# Nanobody variants against a bacterial DUF3768 protein

A tyrosine at the very end of the chain marks this site on the target, a bacterial DUF3768 domain-containing protein. The site also includes aromatic and charged side chains on strands and neighbouring loops.

Target sequence: MPEVNASKIAALNDQARRTFTGCRTVITLGVQALDDLSGLLDKVRRFDAFTPDNDPYGEHDFGSFIHGGQTIFWKFDYYDLDITMHSPDPSDLTVTARVLTIMLADEY

Starting nanobody: QLQLVESGGGLVQAGGSLRLSCTASGSGYDMGWFRQGPGKEREFVALIFSGGGGKYYADSVKGRFTISRDNAKNTLYLQMNSLKSEDTAVYYCAATEPSTSSGFVWGKGTRVTVSS

Predicted starting complex, target first:
């Protein structure tokens, strides 16, 4: 069921984002250079501003916020376990490697 | 080779409206608008995903600017309403393939000047 699958994906993404566990977290050099990185990461963990307009599939896989006057993006990508191609099923942890990337908007 | 051509810039009075267009030479891209004002760094304005994904706006333009796209024409739009002098900038179209992470390809820009 697409709605059930999207809901499961969102739950996995939320858990990984809130804890920085169950995924590989990548922080770009541009983000690392900003002041108060720990506050920025807390904003990522606490993010909940999903709307039907910005998250139409309900997967909770992308968001943006302002930190220190900069627009920050965070994004999940789903790979197979070897990190060679797209995951065959992002809702299945046994076949999926999750990558959470935190970046400046123009690094997208 | 992806090419982006912006148009629609010009001189407009504060409180006015302007619509920017960007035509891409291909399809399937995530697309967005950035701008660079006089003496400032380039800043994010808006992003729209390919495939019916979400739309995102900088706080400074929310409620005033609307990003949209016409996939049949490979054209990205930015409707700018309630323009302010601080919106004066060169506006750049940007596009990237969602699957390759090769970074944005940039247009040449279109100048918008908002007079008070």
């Amino acid at each position: 069921m697409p709605e059930v699958n999207a809901s499961k994906i969102a739950a996995l993404n939320d858990q990984a984002r809130r804890t920085f566990t169950g995924c590989r977290t990548v922080i770009t050099l541009g983000v690392q250079a900003l002041d108060d990185l720990s506050g920025l990461l807390d904003k990522v963990r606490r993010f909940d501003a999903f709307t039907p307009d910005n998250d139409p599939y309900g997967e909770h896989d992308f968001g943006s916020f302002i930190h220190g006057g900069q627009t920050i993006f965070w994004k999940f990508d789903y790979y197979d376990l070897d990190i060679t191609m797209h995951s065959p099923d992002p809702s299945d942890l046994t076949v999926t490697a999750r990558v959470l990337t935190i970046m400046l908007a123009d690094e997208y | 080779q992806l090419q982006l051509v912006e148009s629609g810039g010009g001189l407009v009075q504060a409180g006015g409206s302007l619509r920017l267009s960007c035509t891409a030479s291909g399809s399937g891209y995530d697309m967005g608008w950035f701008r660079q004002g006089p003496g400032k760094e380039r800043e994010f304005v808006a992003l729209i995903f390919s495939g019916g994904g979400g739309k995102y706006y900088a706080d400074s333009v929310k409620g005033r600017f609307t990003i949209s796209r016409d996939n049949a024409k490979n054209t990205l739009y930015l409707q700018m309403n309630s323009l302010k002098s601080e919106d004066t900038a060169v506006y750049y179209c940007a596009a990237t393939e969602p699957s390759t992470s090769s970074g944005f390809v940039w247009g040449k820009g279109t100048r918008v000047t908002v007079s008070s």

All structures here are computed, and every effect on binding reflects a prediction model's assessment of the interface rather than a measurement. Numbering is sequential along each chain and follows no antibody scheme.

At the start, binder Asp30, Thr96 and Phe104 surround that terminal tyrosine, target Tyr108. Binder Phe44, Leu47, Phe49 and Tyr56 together cover target Phe62 and Phe73. Each candidate carries swaps in the binder and is compared with the baseline, the best design so far.

## Candidate 1

Phe49→Leu/Pro98→Val/Gly103→Arg comes out far behind in the prediction. In the baseline, binder Phe49 in the CDR2 loop rests on target Phe62, while CDR3 residues Pro98 and Gly103 only graze target Lys75 and Tyr108, respectively. The variant cannot be placed reliably, and no single swap can be blamed.

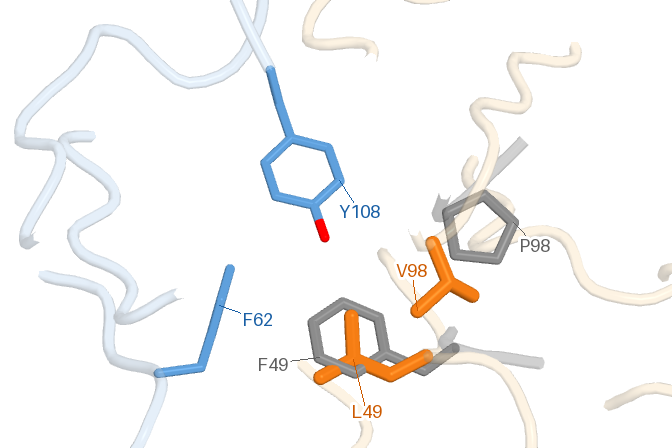
Phe49→Leu/Pro98→Val, with old side chains gray, new ones orange, and target Phe62 and Tyr108 blue. The close-ups each come from a single predicted structure, whose polar contacts are dashed; the text counts only contacts that most of the models share.

## Candidate 2

Phe49→Tyr also lands far behind. The ring that lies against target Phe62 gains only a hydroxyl, yet no dependable pose emerges. A polar group on the tip of a rigid ring may be hard to accommodate here.

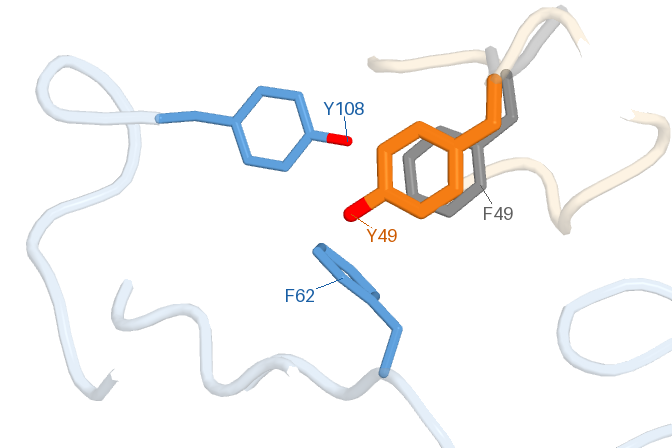
Phe49→Tyr overlaid on the baseline pose, with target Phe62 and Tyr108.

## Candidate 3

The prediction puts Leu47→Tyr far behind. Binder Leu47, just before CDR2, sits against target Phe62 and Phe73, whereas the variant has no convincing placement. Tyrosine is plausibly too bulky or polar for that spot.

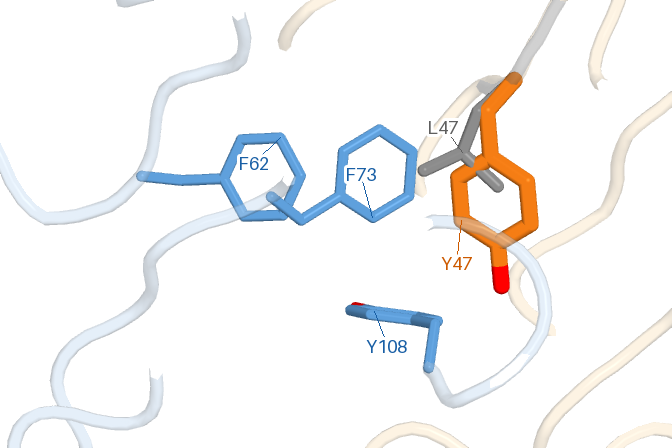
Leu47→Tyr overlaid on the baseline pose, with target Phe62, Phe73 and Tyr108.

## Candidate 4

Gly52→Ser/Ser101→Tyr comes out ahead and becomes the baseline. Binder Ser52 settles against target Pro56 and Tyr57, which glycine only brushes. In CDR3, Ser101 has no consistent partner, but its tyrosine replacement hydrogen-bonds to target Asp77 and lies against that residue, Met103 and Tyr108. Binder Ser99 also gains a hydrogen bond to target Asp77. Both swaps add contact, so either may contribute.

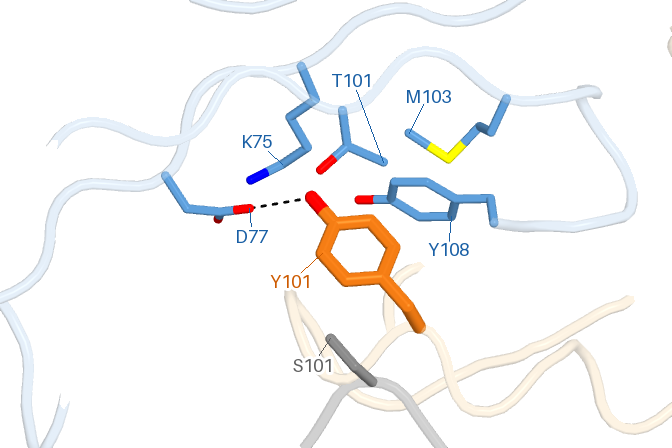
Ser101→Tyr among target Lys75, Asp77, Thr101, Met103 and Tyr108.

## Candidate 5

With Ser52→Gln/Gly54→Phe, the design falls far behind. Baseline Ser52 contacts target Pro56 and Tyr57, and binder Gly54 skims target Asp53, Asn54 and Pro56. The variant lacks a trustworthy pose, perhaps because the larger side chains crowd this target loop.

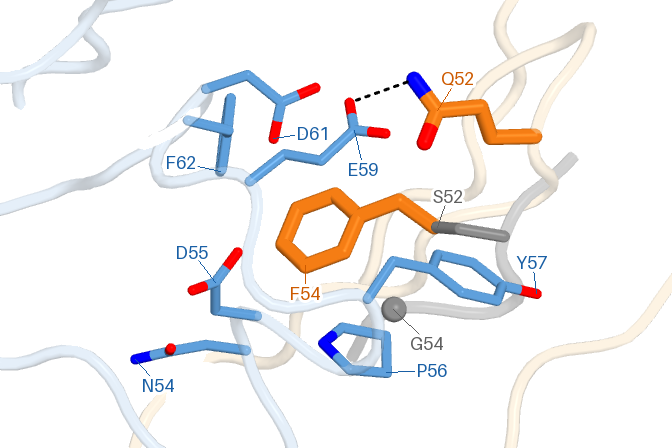
Ser52→Gln/Gly54→Phe near target Asn54, Pro56, Tyr57 and Phe62.

## Candidate 6

Phe49→Arg comes out behind, leaving the baseline unchanged. The arginine stays on target Phe62, forms a salt bridge with target Asp61, and trades packing against target Tyr108 for a hydrogen bond.

Elsewhere, binder Leu47 gains contact with target Phe62 and Tyr108, but binder Phe44 leaves target Thr71. Binder Tyr101 picks up target Val99 while losing its hold on target Met103 and its hydrogen bond to Asp77. In this background, the losses seem to outweigh the charge pair.

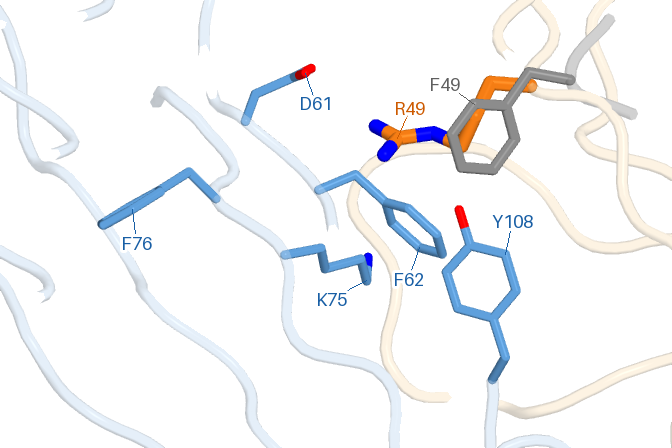
Phe49→Arg beside target Asp61, Phe62, Lys75 and Tyr108.

## Candidate 7

Asp30→Tyr trails far behind in the prediction. Binder Asp30, in CDR1, both touches and hydrogen-bonds to target Tyr108, and the variant finds no reliable arrangement. A short carboxylate probably fits beside that ring better than a second large aromatic does.

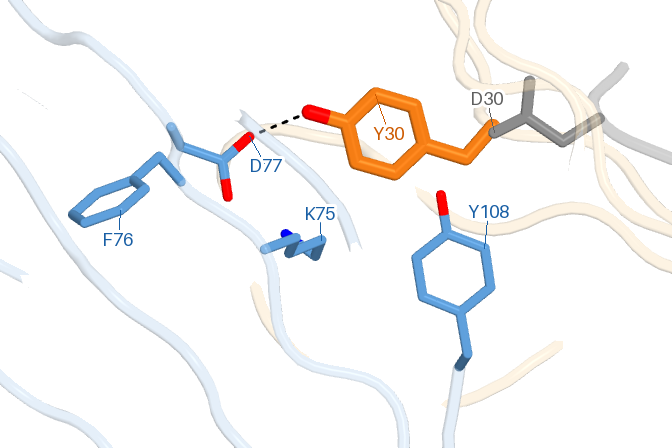
Asp30→Tyr with target Lys75, Phe76, Asp77 and Tyr108.

## Candidate 8

Phe104→Tyr comes out far ahead and is carried forward. This CDR3 ring keeps its contact with target Tyr108, adds one with target Asp106, and hydrogen-bonds to the backbone of target Ala105. The added hydroxyl likely anchors the ring at the target's final helix. Binder Phe49 also reaches target Lys75, and the backbone of binder Ser99 hydrogen-bonds to target Tyr108.

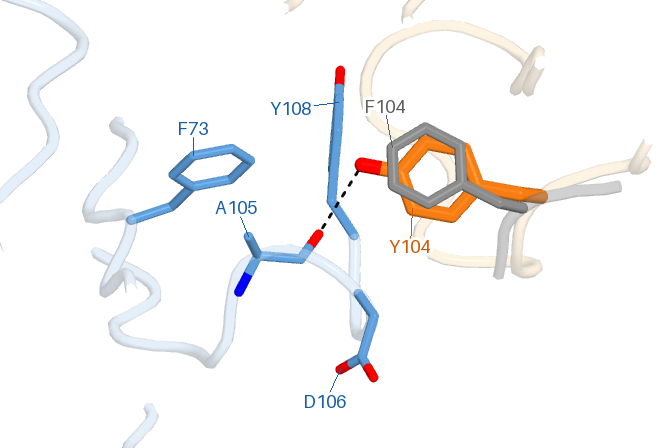
Phe104→Tyr beside target Phe73, Ala105, Asp106 and Tyr108.

## Candidate 9

Pro98→Ile/Tyr101→Phe/Ser102→Tyr finishes far behind. Binder Pro98 and Ser102 hardly meet target Tyr108, while binder Tyr101 spans target Asp77, Thr101, Met103 and Tyr108. No credible pose remains. Losing the hydroxyl that bonds to target Asp77, losing proline's rigidity or adding bulk could each be responsible.

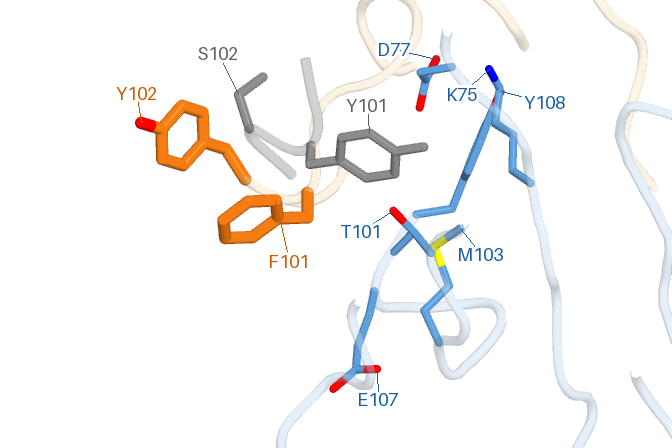
Tyr101→Phe/Ser102→Tyr near target Asp77, Thr101, Met103 and Tyr108.

## Candidate 10

The model ranks Phe49→Leu/Ser52→Asp/Gly54→Ser far behind. Baseline Phe49 touches target Phe62, Lys75 and Tyr108, while binder Ser52 and, faintly, Gly54 meet the loop around target Pro56. The variant's placement is uncertain. A new negative charge near this acidic loop may hurt, but Phe49→Leu, shared with candidate 1, is also suspect.

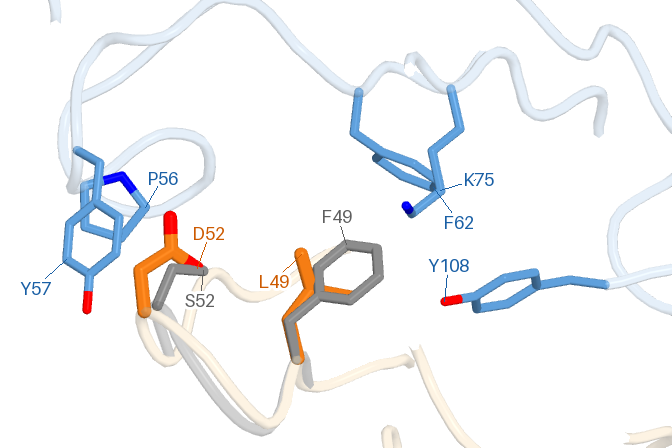
Phe49→Leu/Ser52→Asp overlaid on the baseline pose, with target Pro56, Tyr57, Phe62, Lys75 and Tyr108.

## Candidate 11

Gly54→Ala comes out about level and is not kept. The methyl group turns glancing contact with target Asn54 and Pro56 into steady packing. There appears to be room for a small side chain, with no clear predicted benefit.

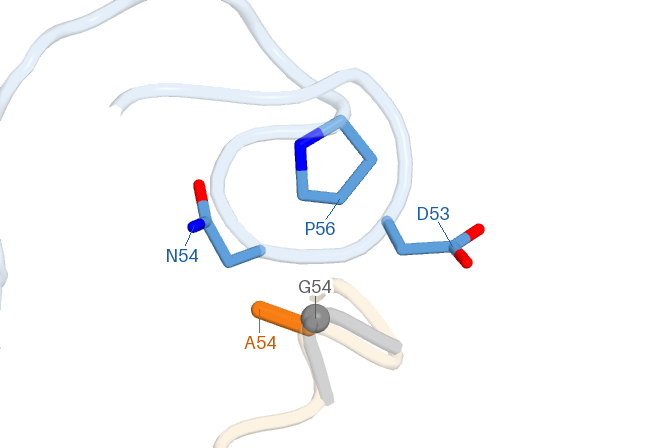
Gly54→Ala beside target Asp53, Asn54 and Pro56.

## Candidate 12

Gly51→Leu/Gly53→Tyr/Thr100→Gly moves ahead, and all three swaps enter the baseline. Binder position 51 keeps its backbone hydrogen bond to target Tyr57, and position 53 still only skirts target Asp53 and Pro56. Where Thr100 has no stable partner, binder Gly100 hydrogen-bonds through its backbone to target Lys75 and Asp77, possibly because glycine lets the loop bend closer.

Binder Leu47 gains packing against target Phe62 and Tyr108, and binder Thr96 bonds to the latter's backbone. In exchange, binder Phe49 loses target Lys75 and Tyr108, and binder Ser99 loses a hydrogen bond to that lysine.

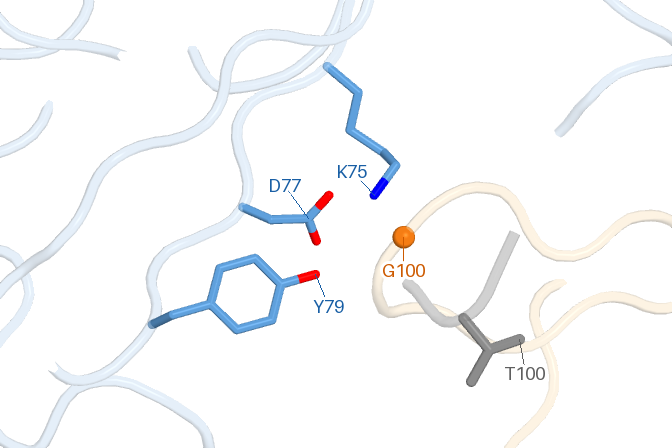
Thr100→Gly with target Lys75, Asp77 and Tyr79.

## Candidate 13

The reversal Leu51→Gly is roughly a tie, so leucine stays. Either residue's backbone bonds to target Tyr57, and the variant adds a hydrogen bond from binder Ser99 to target His86. This suggests that the preceding gain comes from binder Tyr53, Gly100 or both.

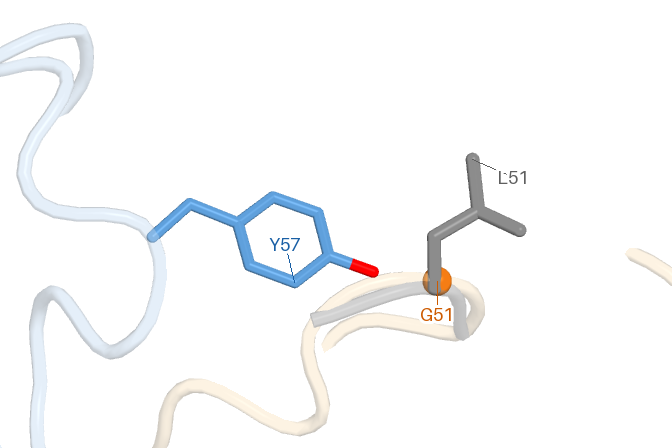
Leu51→Gly next to target Tyr57.

## Candidate 14

Leu47→Thr drops far behind. Binder Leu47 now bridges target Phe62, Phe73 and Tyr108, and with threonine the model cannot settle on a pose. Given the tyrosine result as well, this aromatic cluster seems to prefer a medium-sized, nonpolar partner.

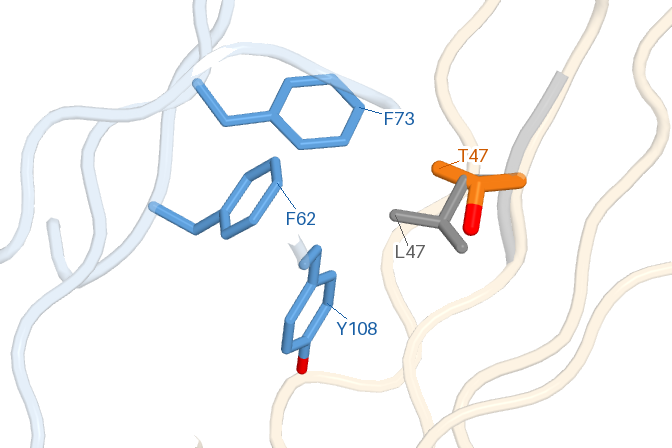
Leu47→Thr overlaid on the baseline pose, with target Phe62, Phe73 and Tyr108.

## Candidate 15

Tyr101→Gln ends up far behind in the prediction. The baseline ring covers target Val26, Thr28, Thr101, Met103 and Tyr108, whereas glutamine makes no lasting contact. A flexible amide is probably a poor substitute on this largely nonpolar patch.

Binder Phe34, Leu47 and Thr96 also lose their respective links to target Ala105, Phe62 and the Tyr108 backbone. New contacts from binder Phe49 to target Tyr108 and binder Asp59 to target Ile66 evidently do not compensate.

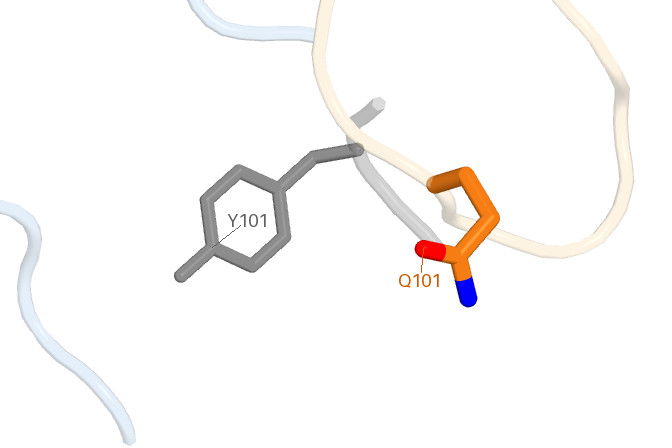
Tyr101→Gln with the old binder overlaid on the new pose, and no target residue near enough to draw.

## Candidate 16

Glu97→Trp/Tyr101→Thr likewise comes out far behind. Binder Glu97 only grazes target Tyr108, while binder Tyr101 covers the patch around target Met103. The variant has no well-defined pose. Losing the ring is a likely cause given candidate 15, although tryptophan may contribute.

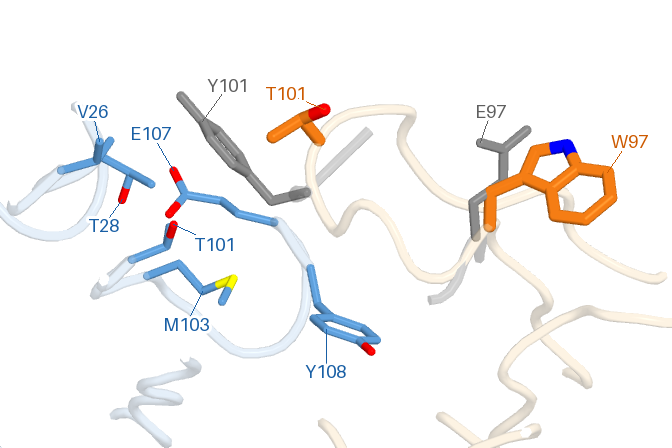
Glu97→Trp/Tyr101→Thr near target Val26, Thr28, Thr101, Met103 and Tyr108.

## Candidate 17

Phe49→Arg, on the current baseline, comes out ahead and is kept. The arginine preserves contact with target Phe62 and adds a salt bridge to target Asp61. Binder Lys55 and Asp59 gain packing against target Asp53 and Ile66, respectively, although binder Leu51 loses its bond to target Tyr57 and binder Ser52 leaves target Pro56.

Unlike in candidate 6, binder Tyr101 loses no contacts. The swaps adopted since then may let the salt bridge form without unsettling CDR3.

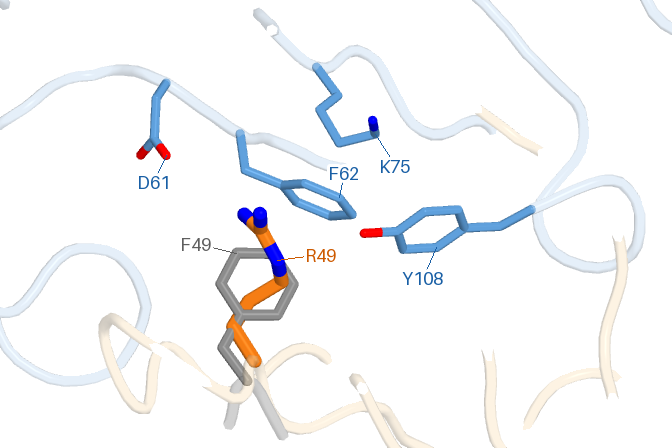
Phe49→Arg with target Asp61, Phe62, Lys75 and Tyr108.

## Candidate 18

Lys55→Arg runs about even, so the binder keeps lysine. Both residues lie against target Asp53, forming a salt bridge and a backbone-to-backbone hydrogen bond with it. Either positive side chain appears to serve.

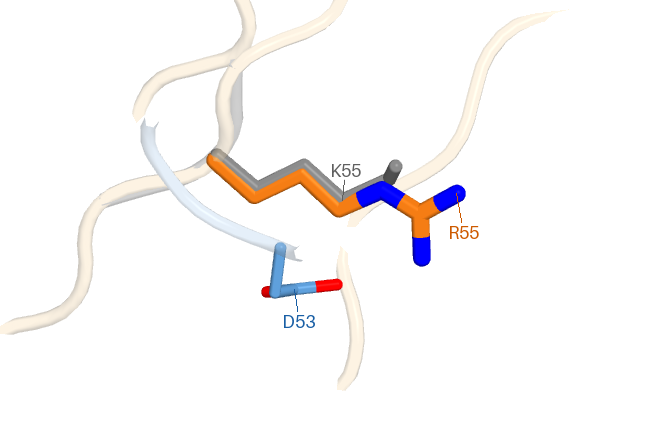
Lys55→Arg beside target Asp53.

## The best design and what this target wants

Candidate 17 is the best overall, far ahead of the start and with a confidently predicted interface. It carries Phe49→Arg/Gly51→Leu/Gly52→Ser/Gly53→Tyr/Thr100→Gly/Ser101→Tyr/Phe104→Tyr.

Final nanobody: QLQLVESGGGLVQAGGSLRLSCTASGSGYDMGWFRQGPGKEREFVALIRSLSYGKYYADSVKGRFTISRDNAKNTLYLQMNSLKSEDTAVYYCAATEPSGYSGYVWGKGTRVTVSS

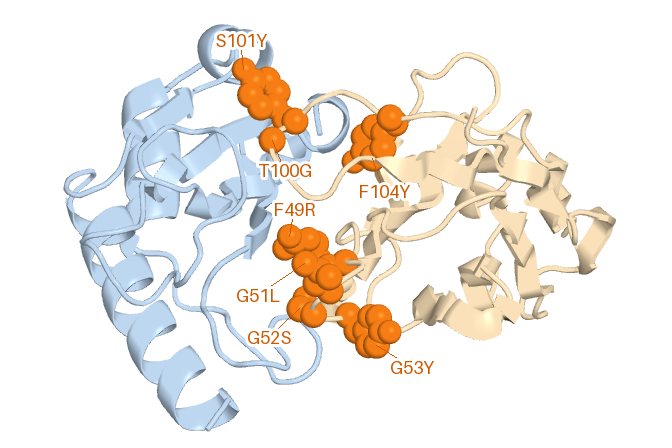
The final complex, with the target pale blue, the binder pale orange and side chains that differ from the start as orange spheres.

The predictions favor a binder that encloses target Tyr108 and covers the nonpolar surface nearby. That means a medium-sized hydrophobic leucine at binder position 47, a broad tyrosine ring at 101, and a tyrosine at 104 that can bond to the target backbone. Binder Asp30 and Thr96 add hydrogen bonds to target Tyr108. Binder Phe34, Phe44 and Tyr56 supply further packing, though no candidate varies them.

Around this core, the models favor positive side chains facing target aspartates: lysine or arginine at binder position 55 for Asp53, and arginine at 49 for Asp61, the latter only in the later background. Binder Ser52 and Gly100 belong to favorable combinations, but neither is tested alone.

The predictions argue against tyrosine at binder positions 30, 47 or 49, threonine at 47, and giving up the ring at 101. Placing bulky side chains at both 52 and 54 is also disfavored.